The most distinctive residue of this site is a proline: the second one in a short proline-alanine-proline loop on the target, stiff and greasy, with nothing to offer a charged side chain. The target is a bacterial SRPBCC domain-containing protein, from a superfamily known for its deep hydrophobic ligand pocket. The binder is a nanobody, a single antibody domain that grips mostly through three loops called CDRs. None of this was measured: the structures are models, and each effect on binding is a computed judgement of how good the modelled interface looked.

Target sequence: MALSLLGRKNVHAELMIPAPAEAIWSVLTDAEGYQDWNPVFTSVTGEYRPGAKMAYLMRDKSGNETDVTASVAKLDEARELNQFGGIRGILTFDHHWLLEPVEGGIRVTQHEEYRGIGVWFWDPSWFKTAYERANEALRDRVLGNVEEETAP

Starting nanobody: EVQLVESGGGLVQAGGSLRLSCAASGRTDSIDDMGWFRQAPGKERTFVARIWLSTGSTYYADSVKGRFTISRDNAKNTVYLQMNSLKPEDTAIYYCAARRFTPRYTLYKYWGQGTQVTVSS

Backbone model:
Amino acid sequence: MALSLLGRKNVHAELMIPAPAEAIWSVLTDAEGYQDWNPVFTSVTGEYRPGAKMAYLMRDKSGNETDVTASVAKLDEARELNQFGGIRGILTFDHHWLLEPVEGGIRVTQHEEYRGIGVWFWDPSWFKTAYERANEALRDRVLGNVEEETAP
Amino acid sequence: EVQLVESGGGLVQAGGSLRLSCAASGRTDSIDDMGWFRQAPGKERTFVARIWLSTGSTYYADSVKGRFTISRDNAKNTVYLQMNSLKPEDTAIYYCAARRFTPRYTLYKYWGQGTQVTVSS
């Protein structure tokens, strides 16, 4: 009989974006656009639909890229994108993008839970930093850059 | 095709007020937000304020918070910038800008000709 077989860890990153939830959501669910803004997930293949399998290239701290596959577990328009992946029993991840109305805008959260025996041999702390950078890049994308071509 | 026409600029003494207007015409049903940018002599154009037309949500550069107010009249396809407590540092050409927001193209595409605001000390 097992007393405790599987480890559990999580990471959490959030910030407020002063924009409508629908604008933020359109960026988060445009898979092909990730390469233009997301410093962590540099390529995304697939279409965001409930049950869809999405393929990611994830850039680590050293610039190396790793293939990651995730299934869309929940797709709640302009509120939550939940994705699940990994190998059950060894190491799984359960990632959430959450969009919550607050005064002044939308609180955008990335929350990810890791489970499995592999958790005991793996440190997710870099992912907190990576998700903070991705949140900042998302904010900058949504708020936009000045278009110089049309100015006098 | 969207055309933007600014008005309301001029010369004002420090501490004074001005109200800028920007009228949009053409295919305005595709515009998601409008805003104001400014360019002082010898400097890059910088963000001043924006308003999302569907929600009325407003956002301001730190340098103008509490002094400037952006507002909209969707029936007239017009946005306004009320500028109070003006300082010489606010001297610039003020440009109205608009965009159709998409996840792939988030830059402001449509720009007015600009209106000069000069604040004398």

Residues are numbered sequentially along each chain. The proline is the target's P20, with P18 and A19 beside it. In the starting model, the binder's W52, T55 and Y59, all in CDR2, covered this loop. In CDR3, F101 sat in a greasy patch made by the target's A23, V27 and V142, while R104 formed salt bridges with the target's acidic D30 and E32. The binder's framework residues R45 and W111 lay along the target's C-terminal tail, which includes E147, E148 and E149.

The first variant combined two substitutions, Y59K and Y110V. Y59 lay against the target's P18, and Y110, in CDR3, made only slight contact with T150. The pair was predicted to bind far worse than the starting design, which remained the current lead. The model could not settle on a trustworthy pose, so there are no new contacts to read. Lysine lacks the flat ring that tyrosine laid on the proline, which may be part of the reason, but this variant can't separate the two changes.

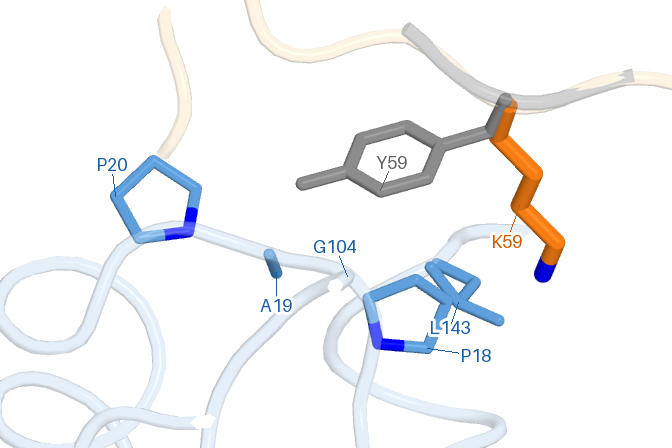
Y59K modelled on the earlier design's pose, with the old side chain in gray, the new one in orange and the target's P18, A19, P20, G104 and L143 in blue. Dashes in these pictures mark polar contacts in a single prediction; a bond that most other predictions lack is treated as absent in the text.

Next came Y59R alone, again replacing the tyrosine that rested on P18. It underperformed the current lead by a wide margin in silico, and the lead stayed put. Again no reliable pose emerged. With nothing else changed, the loss belongs to this position, probably because a charged, flexible chain is a poor substitute for an aromatic ring against proline.

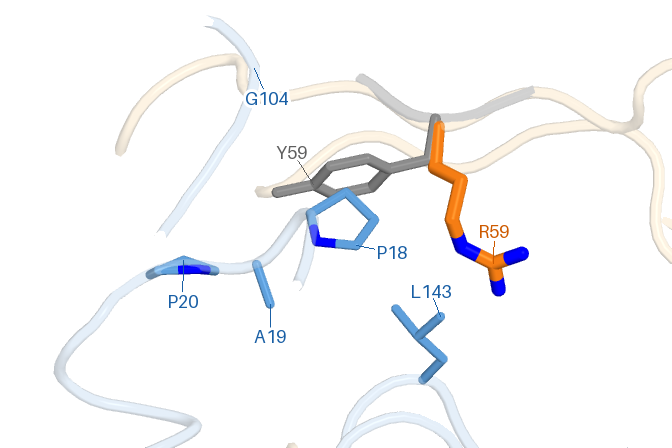
Y59R modelled on the earlier design's pose, with the target's P18, A19, P20, G104 and L143.

The following variant carried L107K and Y110K, both in CDR3. L107 packed against the target's N145 and E147, and Y110 just reached T150. The double substitution was computed to be favorable, and it became the current lead. K107 now made light contact with E149, K110 settled on nothing in particular, and the side-chain hydrogen bond from T106 to the backbone of R141 was lost. Positive charge near an acidic tail is a plausible reason, though the two lysines share the credit.

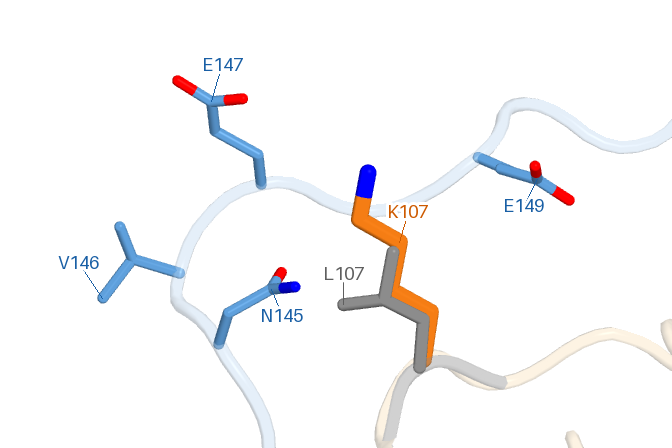
L107K, with the target's N145, V146, E147 and E149.

W52F then went into that lead. The W52 side chain hydrogen-bonded to the backbone of P18 and packed on A19, P20 and A23. The variant was predicted to bind worse and was dropped. F52 still covered A19 and P20 but lost A23 and the hydrogen bond. Phenylalanine is smaller and has no polar group to make that bond, which fits the loss.

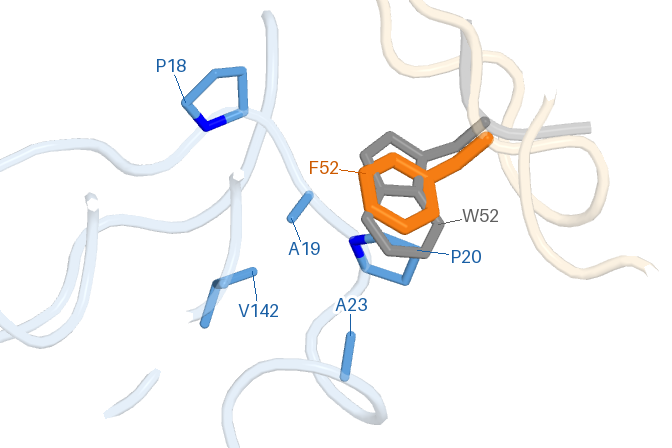
W52F, with the target's P18, A19, P20, A23 and V142.

Two charge reversals in CDR3 followed together, R100E and K107E. R100 had no lasting contact with the target, and K107 only grazed E149. In silico, the variant came out level with the current lead, so it was not carried forward. The pose changed, and neither glutamate held a steady contact. The contacts don't explain why reversing both charges cost so little, and the result is a caution against leaning too hard on the charge argument for K107.

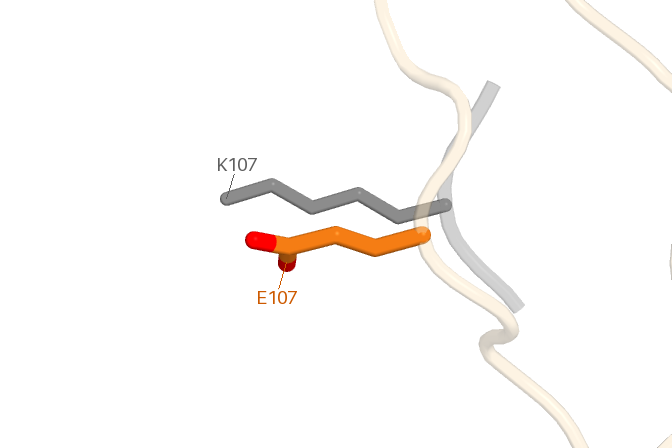
K107E, with the old binder laid onto the new pose; no target residue is close enough to be drawn.

Y108F removed a single hydroxyl group from CDR3, where Y108 had brushed E149. This variant outperformed the current lead in silico and replaced it. F108 made light contact with L143 and G144 instead. A less polar ring may suit that neighborhood better, but such slight contacts make this a tentative reading.

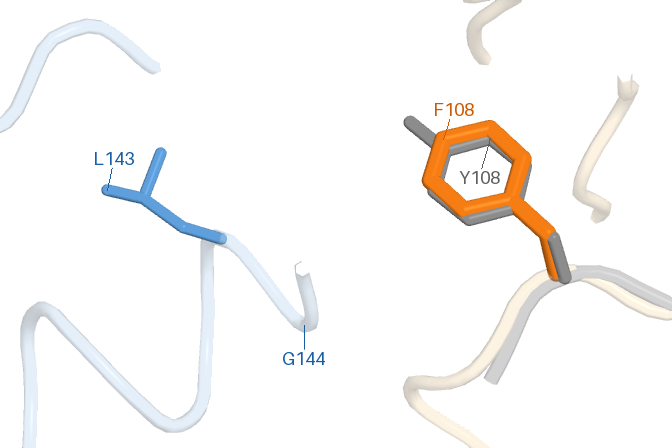
Y108F, with the target's L143 and G144.

F101W and R104Y were tried as a pair. F101 filled the patch formed by A23, V27 and V142, while R104 packed on D30, E32 and G33 and held salt bridges to both acids. The pair was computed to be strongly unfavorable, and the lead was kept. The binder moved to a different pose, with W101 against H12, L98, T109 and H111, and Y104 packed on and hydrogen-bonded to E80. Tyrosine has no positive charge with which to keep the salt bridges, a likely contributor, though F101W may share the blame.

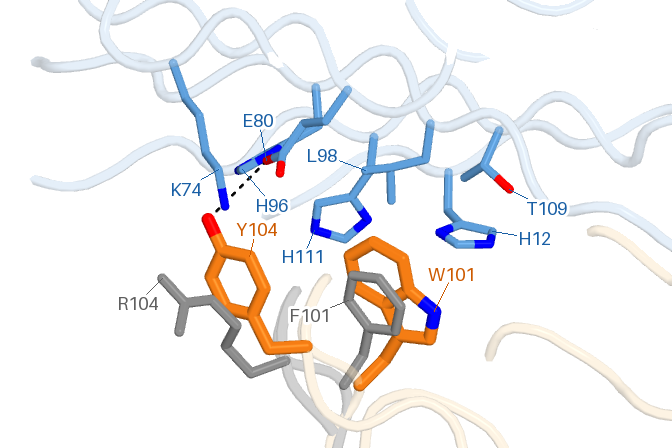
F101W and R104Y, with the old binder laid onto the new pose and the target's H12, K74, E80, H96, L98, T109 and H111.

W52V returned to the tryptophan on the P18-A19-P20 loop, with its hydrogen bond to P18 and its packing on A19, P20 and A23. It was predicted to bind far worse than the current lead, which stood. The model offered no pose worth trusting. Valine is much smaller, is not aromatic and cannot hydrogen-bond through its side chain, so it probably leaves much of that surface uncovered.

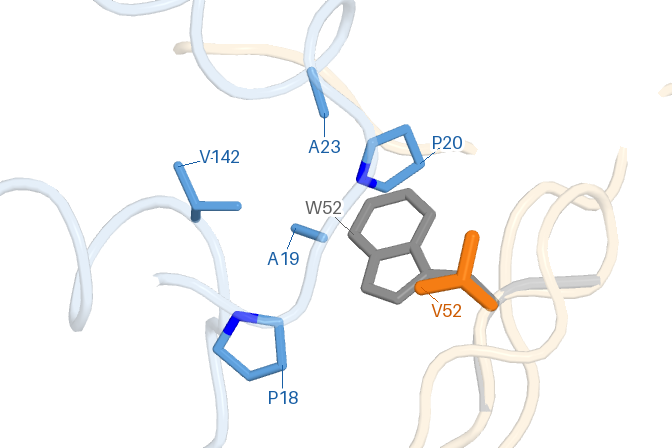
W52V modelled on the earlier design's pose, with the target's P18, A19, P20, A23 and V142.

S54V changed a CDR2 serine that made slight contact with P20. The variant underperformed in silico, and the lead was unchanged. V54 had no steady contact with the target. So small a lost contact doesn't really account for the result.

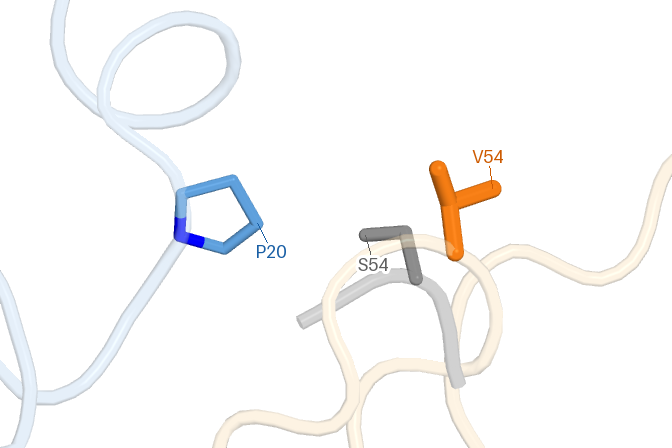
S54V, with the target's P20.

The next pair was W52Q with F101Y. The tryptophan covered A19, P20 and A23 and bonded to P18, while F101 sat on A23, V27 and V142. Together they were computed to be far less favorable than the current lead, so neither was kept. Once more there was no dependable pose. Glutamine is polar and has no ring, which suits a greasy loop poorly; the part played by F101Y can't be isolated.

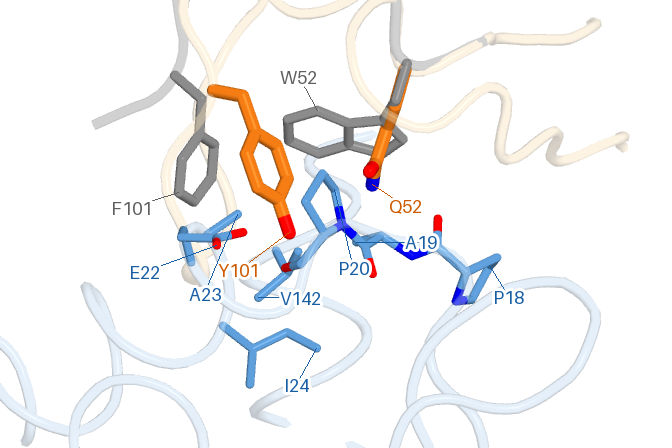
F101Y and W52Q modelled on the earlier design's pose, with the target's P18, A19, P20, E22, A23, I24 and V142.

S57Y, in CDR2, replaced a small serine whose side chain hydrogen-bonded to the backbone of G104. The variant was predicted to bind better and became the current lead. Y57 spread over P18, A19, P20, G104 and G105. That came at a price: Y59 lost its packing and hydrogen bond to R139, and R104 no longer packed on G33. The gain probably reflects a large aromatic side chain covering prolines and glycines that serine was too small to cover.

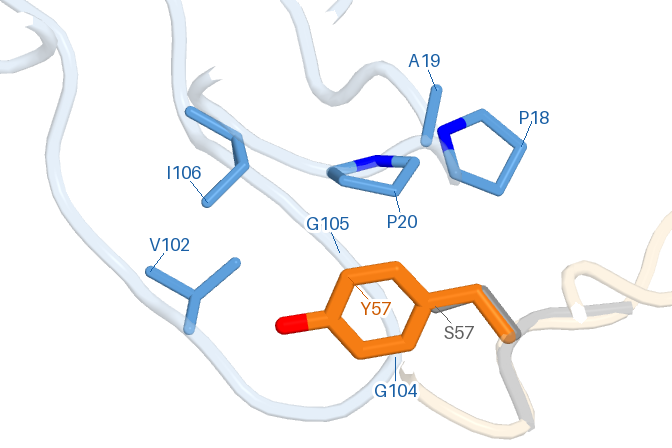
S57Y, with the target's P18, A19, P20, V102, G104, G105 and I106.

Y57M tested that same position, where the tyrosine now lay over P18, A19, P20, G104 and G105. In silico it fell short of the current lead and was set aside. M57 kept all of those contacts except G104. Elsewhere, F47 and Y59 gained packing on V146, T106 regained its bond to the R141 backbone, and K107 lost E147. Since methionine is also greasy, the missing aromatic ring is the likeliest reason.

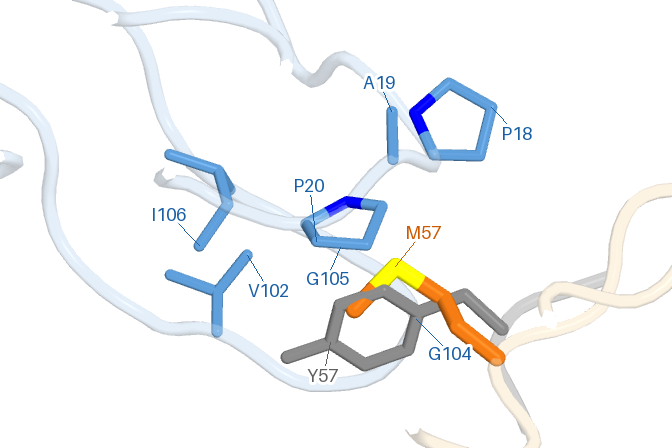
Y57M, with the target's P18, A19, P20, V102, G104, G105 and I106.

D32N and Y59H came together. D32, in CDR1, had no steady contact with the target, while Y59 packed on P18 and L143. The variant outperformed the current lead in silico and took its place. H59 kept both of the tyrosine's contacts, and N32 still touched nothing steadily. F37 gained packing on V146, and R45 gained packing on T150 and a hydrogen bond to the E149 backbone, while K107 lost E147. Histidine is smaller but still aromatic, which may be why it was tolerated here; which substitution brought the gain is unknown.

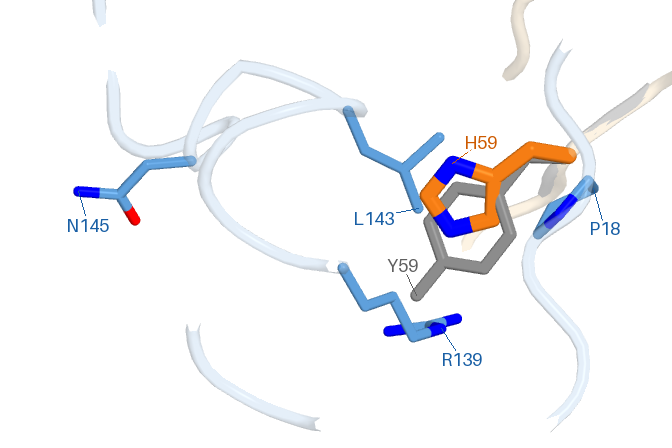
Y59H, with the target's P18, R139, L143 and N145.

T55I and K107R followed. T55 packed on P20, and K107 on E149. This pair was predicted to bind far worse, leaving the lead in place. The pose shifted: I55 only skimmed G105, R107 hydrogen-bonded to the backbone of T150, F37 lost V146, and R45 lost its bonds to the backbones of E149 and T150. Isoleucine is bulkier than threonine and may have fitted poorly beside P20, but the two changes were never separated.

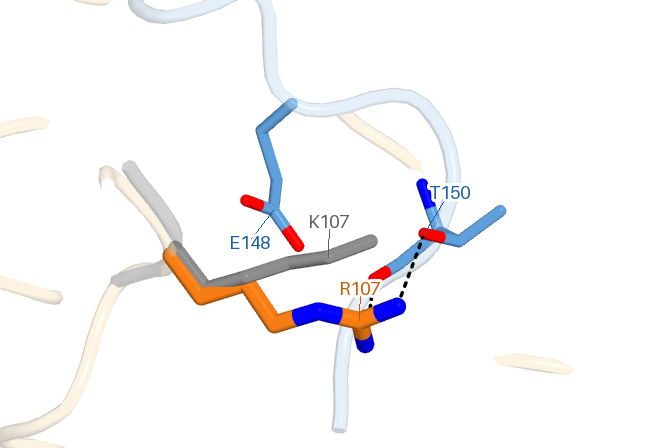
K107R, with the old binder laid onto the new pose and the target's E148 and T150.

R50G was paired with F108M. The R50 side chain hydrogen-bonded to the backbone of L143 and packed on it, while F108 lightly touched E149. The variant was computed to be about as favorable as the current lead and was not adopted. Neither new residue held a steady contact. F47 gained N145, but F37 lost V146 and R45 lost its bonds to the E149 and T150 backbones. So many lost contacts would suggest a penalty, and the model doesn't show why none appeared.

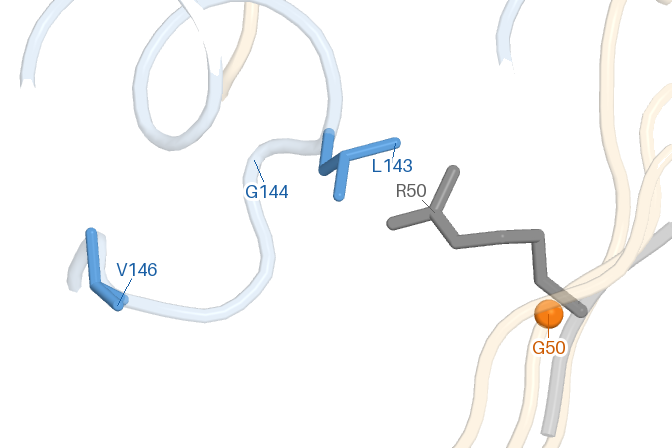
R50G, with the target's L143, G144 and V146.

S54V was also tried in this newer lead, where S54 still made slight contact with P20. This time the prediction was no real change, and the lead was retained. V54 again had no steady contact, F37 lost V146, and R45 lost its packing on T150 and its bond to that residue's backbone. The contacts don't explain why the same substitution looked worse in the earlier lead.

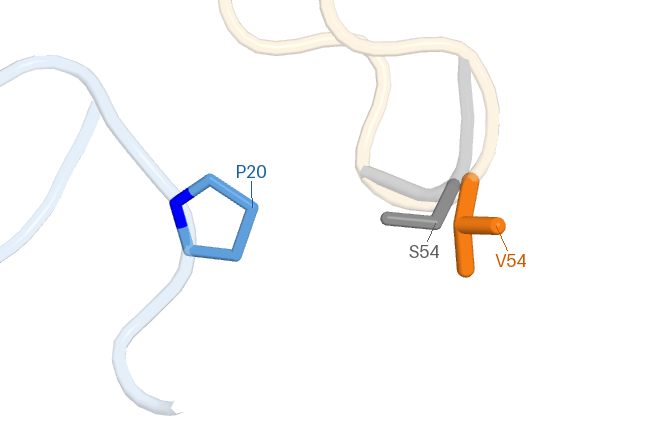
S54V, with the target's P20.

The overall best was therefore the variant that introduced D32N and Y59H, which also carried S57Y, L107K, Y108F and Y110K. It was predicted to bind far better than the starting design.

Best design: EVQLVESGGGLVQAGGSLRLSCAASGRTDSINDMGWFRQAPGKERTFVARIWLSTGYTHYADSVKGRFTISRDNAKNTVYLQMNSLKPEDTAIYYCAARRFTPRYTKFKKWGQGTQVTVSS

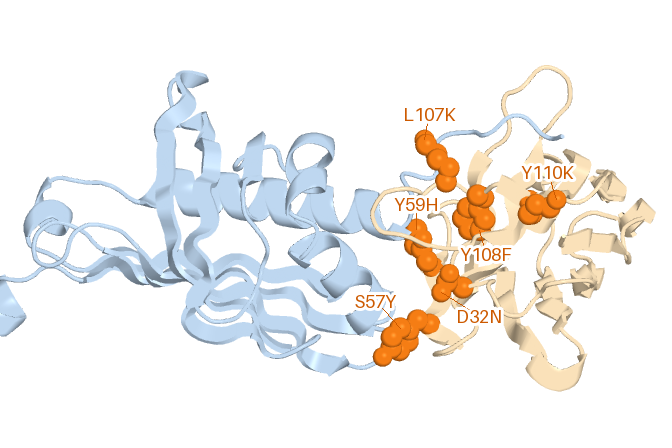
The whole final complex, with the target in pale blue, the binder in pale orange and the side chains that differ from the start as orange spheres.

What the predictions favor, then, is a CDR2 that lays aromatic rings over the target's P18-A19-P20 loop. Position 52 wants tryptophan: phenylalanine was predicted to be worse, valine far worse, and glutamine far worse in a pair. Position 57 wants tyrosine, ahead of both serine and methionine. Position 59 suits tyrosine or histidine, while arginine did badly by itself and lysine did badly in a pair. Threonine at 55 is the safer choice beside P20, though isoleucine was only seen alongside another change.

In CDR3, the predictions favor keeping F101 in the patch of A23, V27 and V142, and a positively charged R104 facing D30 and E32. Both rest on paired substitutions, so hold them a little loosely. Phenylalanine was favored over tyrosine at 108. Lysines at 107 and 110 helped as a pair near the acidic tail, but glutamate at 107 looked no worse when combined with R100E, so charge there is a preference and not a rule. R50 and S54 make contacts that seem less critical than they look. Above all, avoid putting small, polar or charged side chains where the proline loop needs a ring.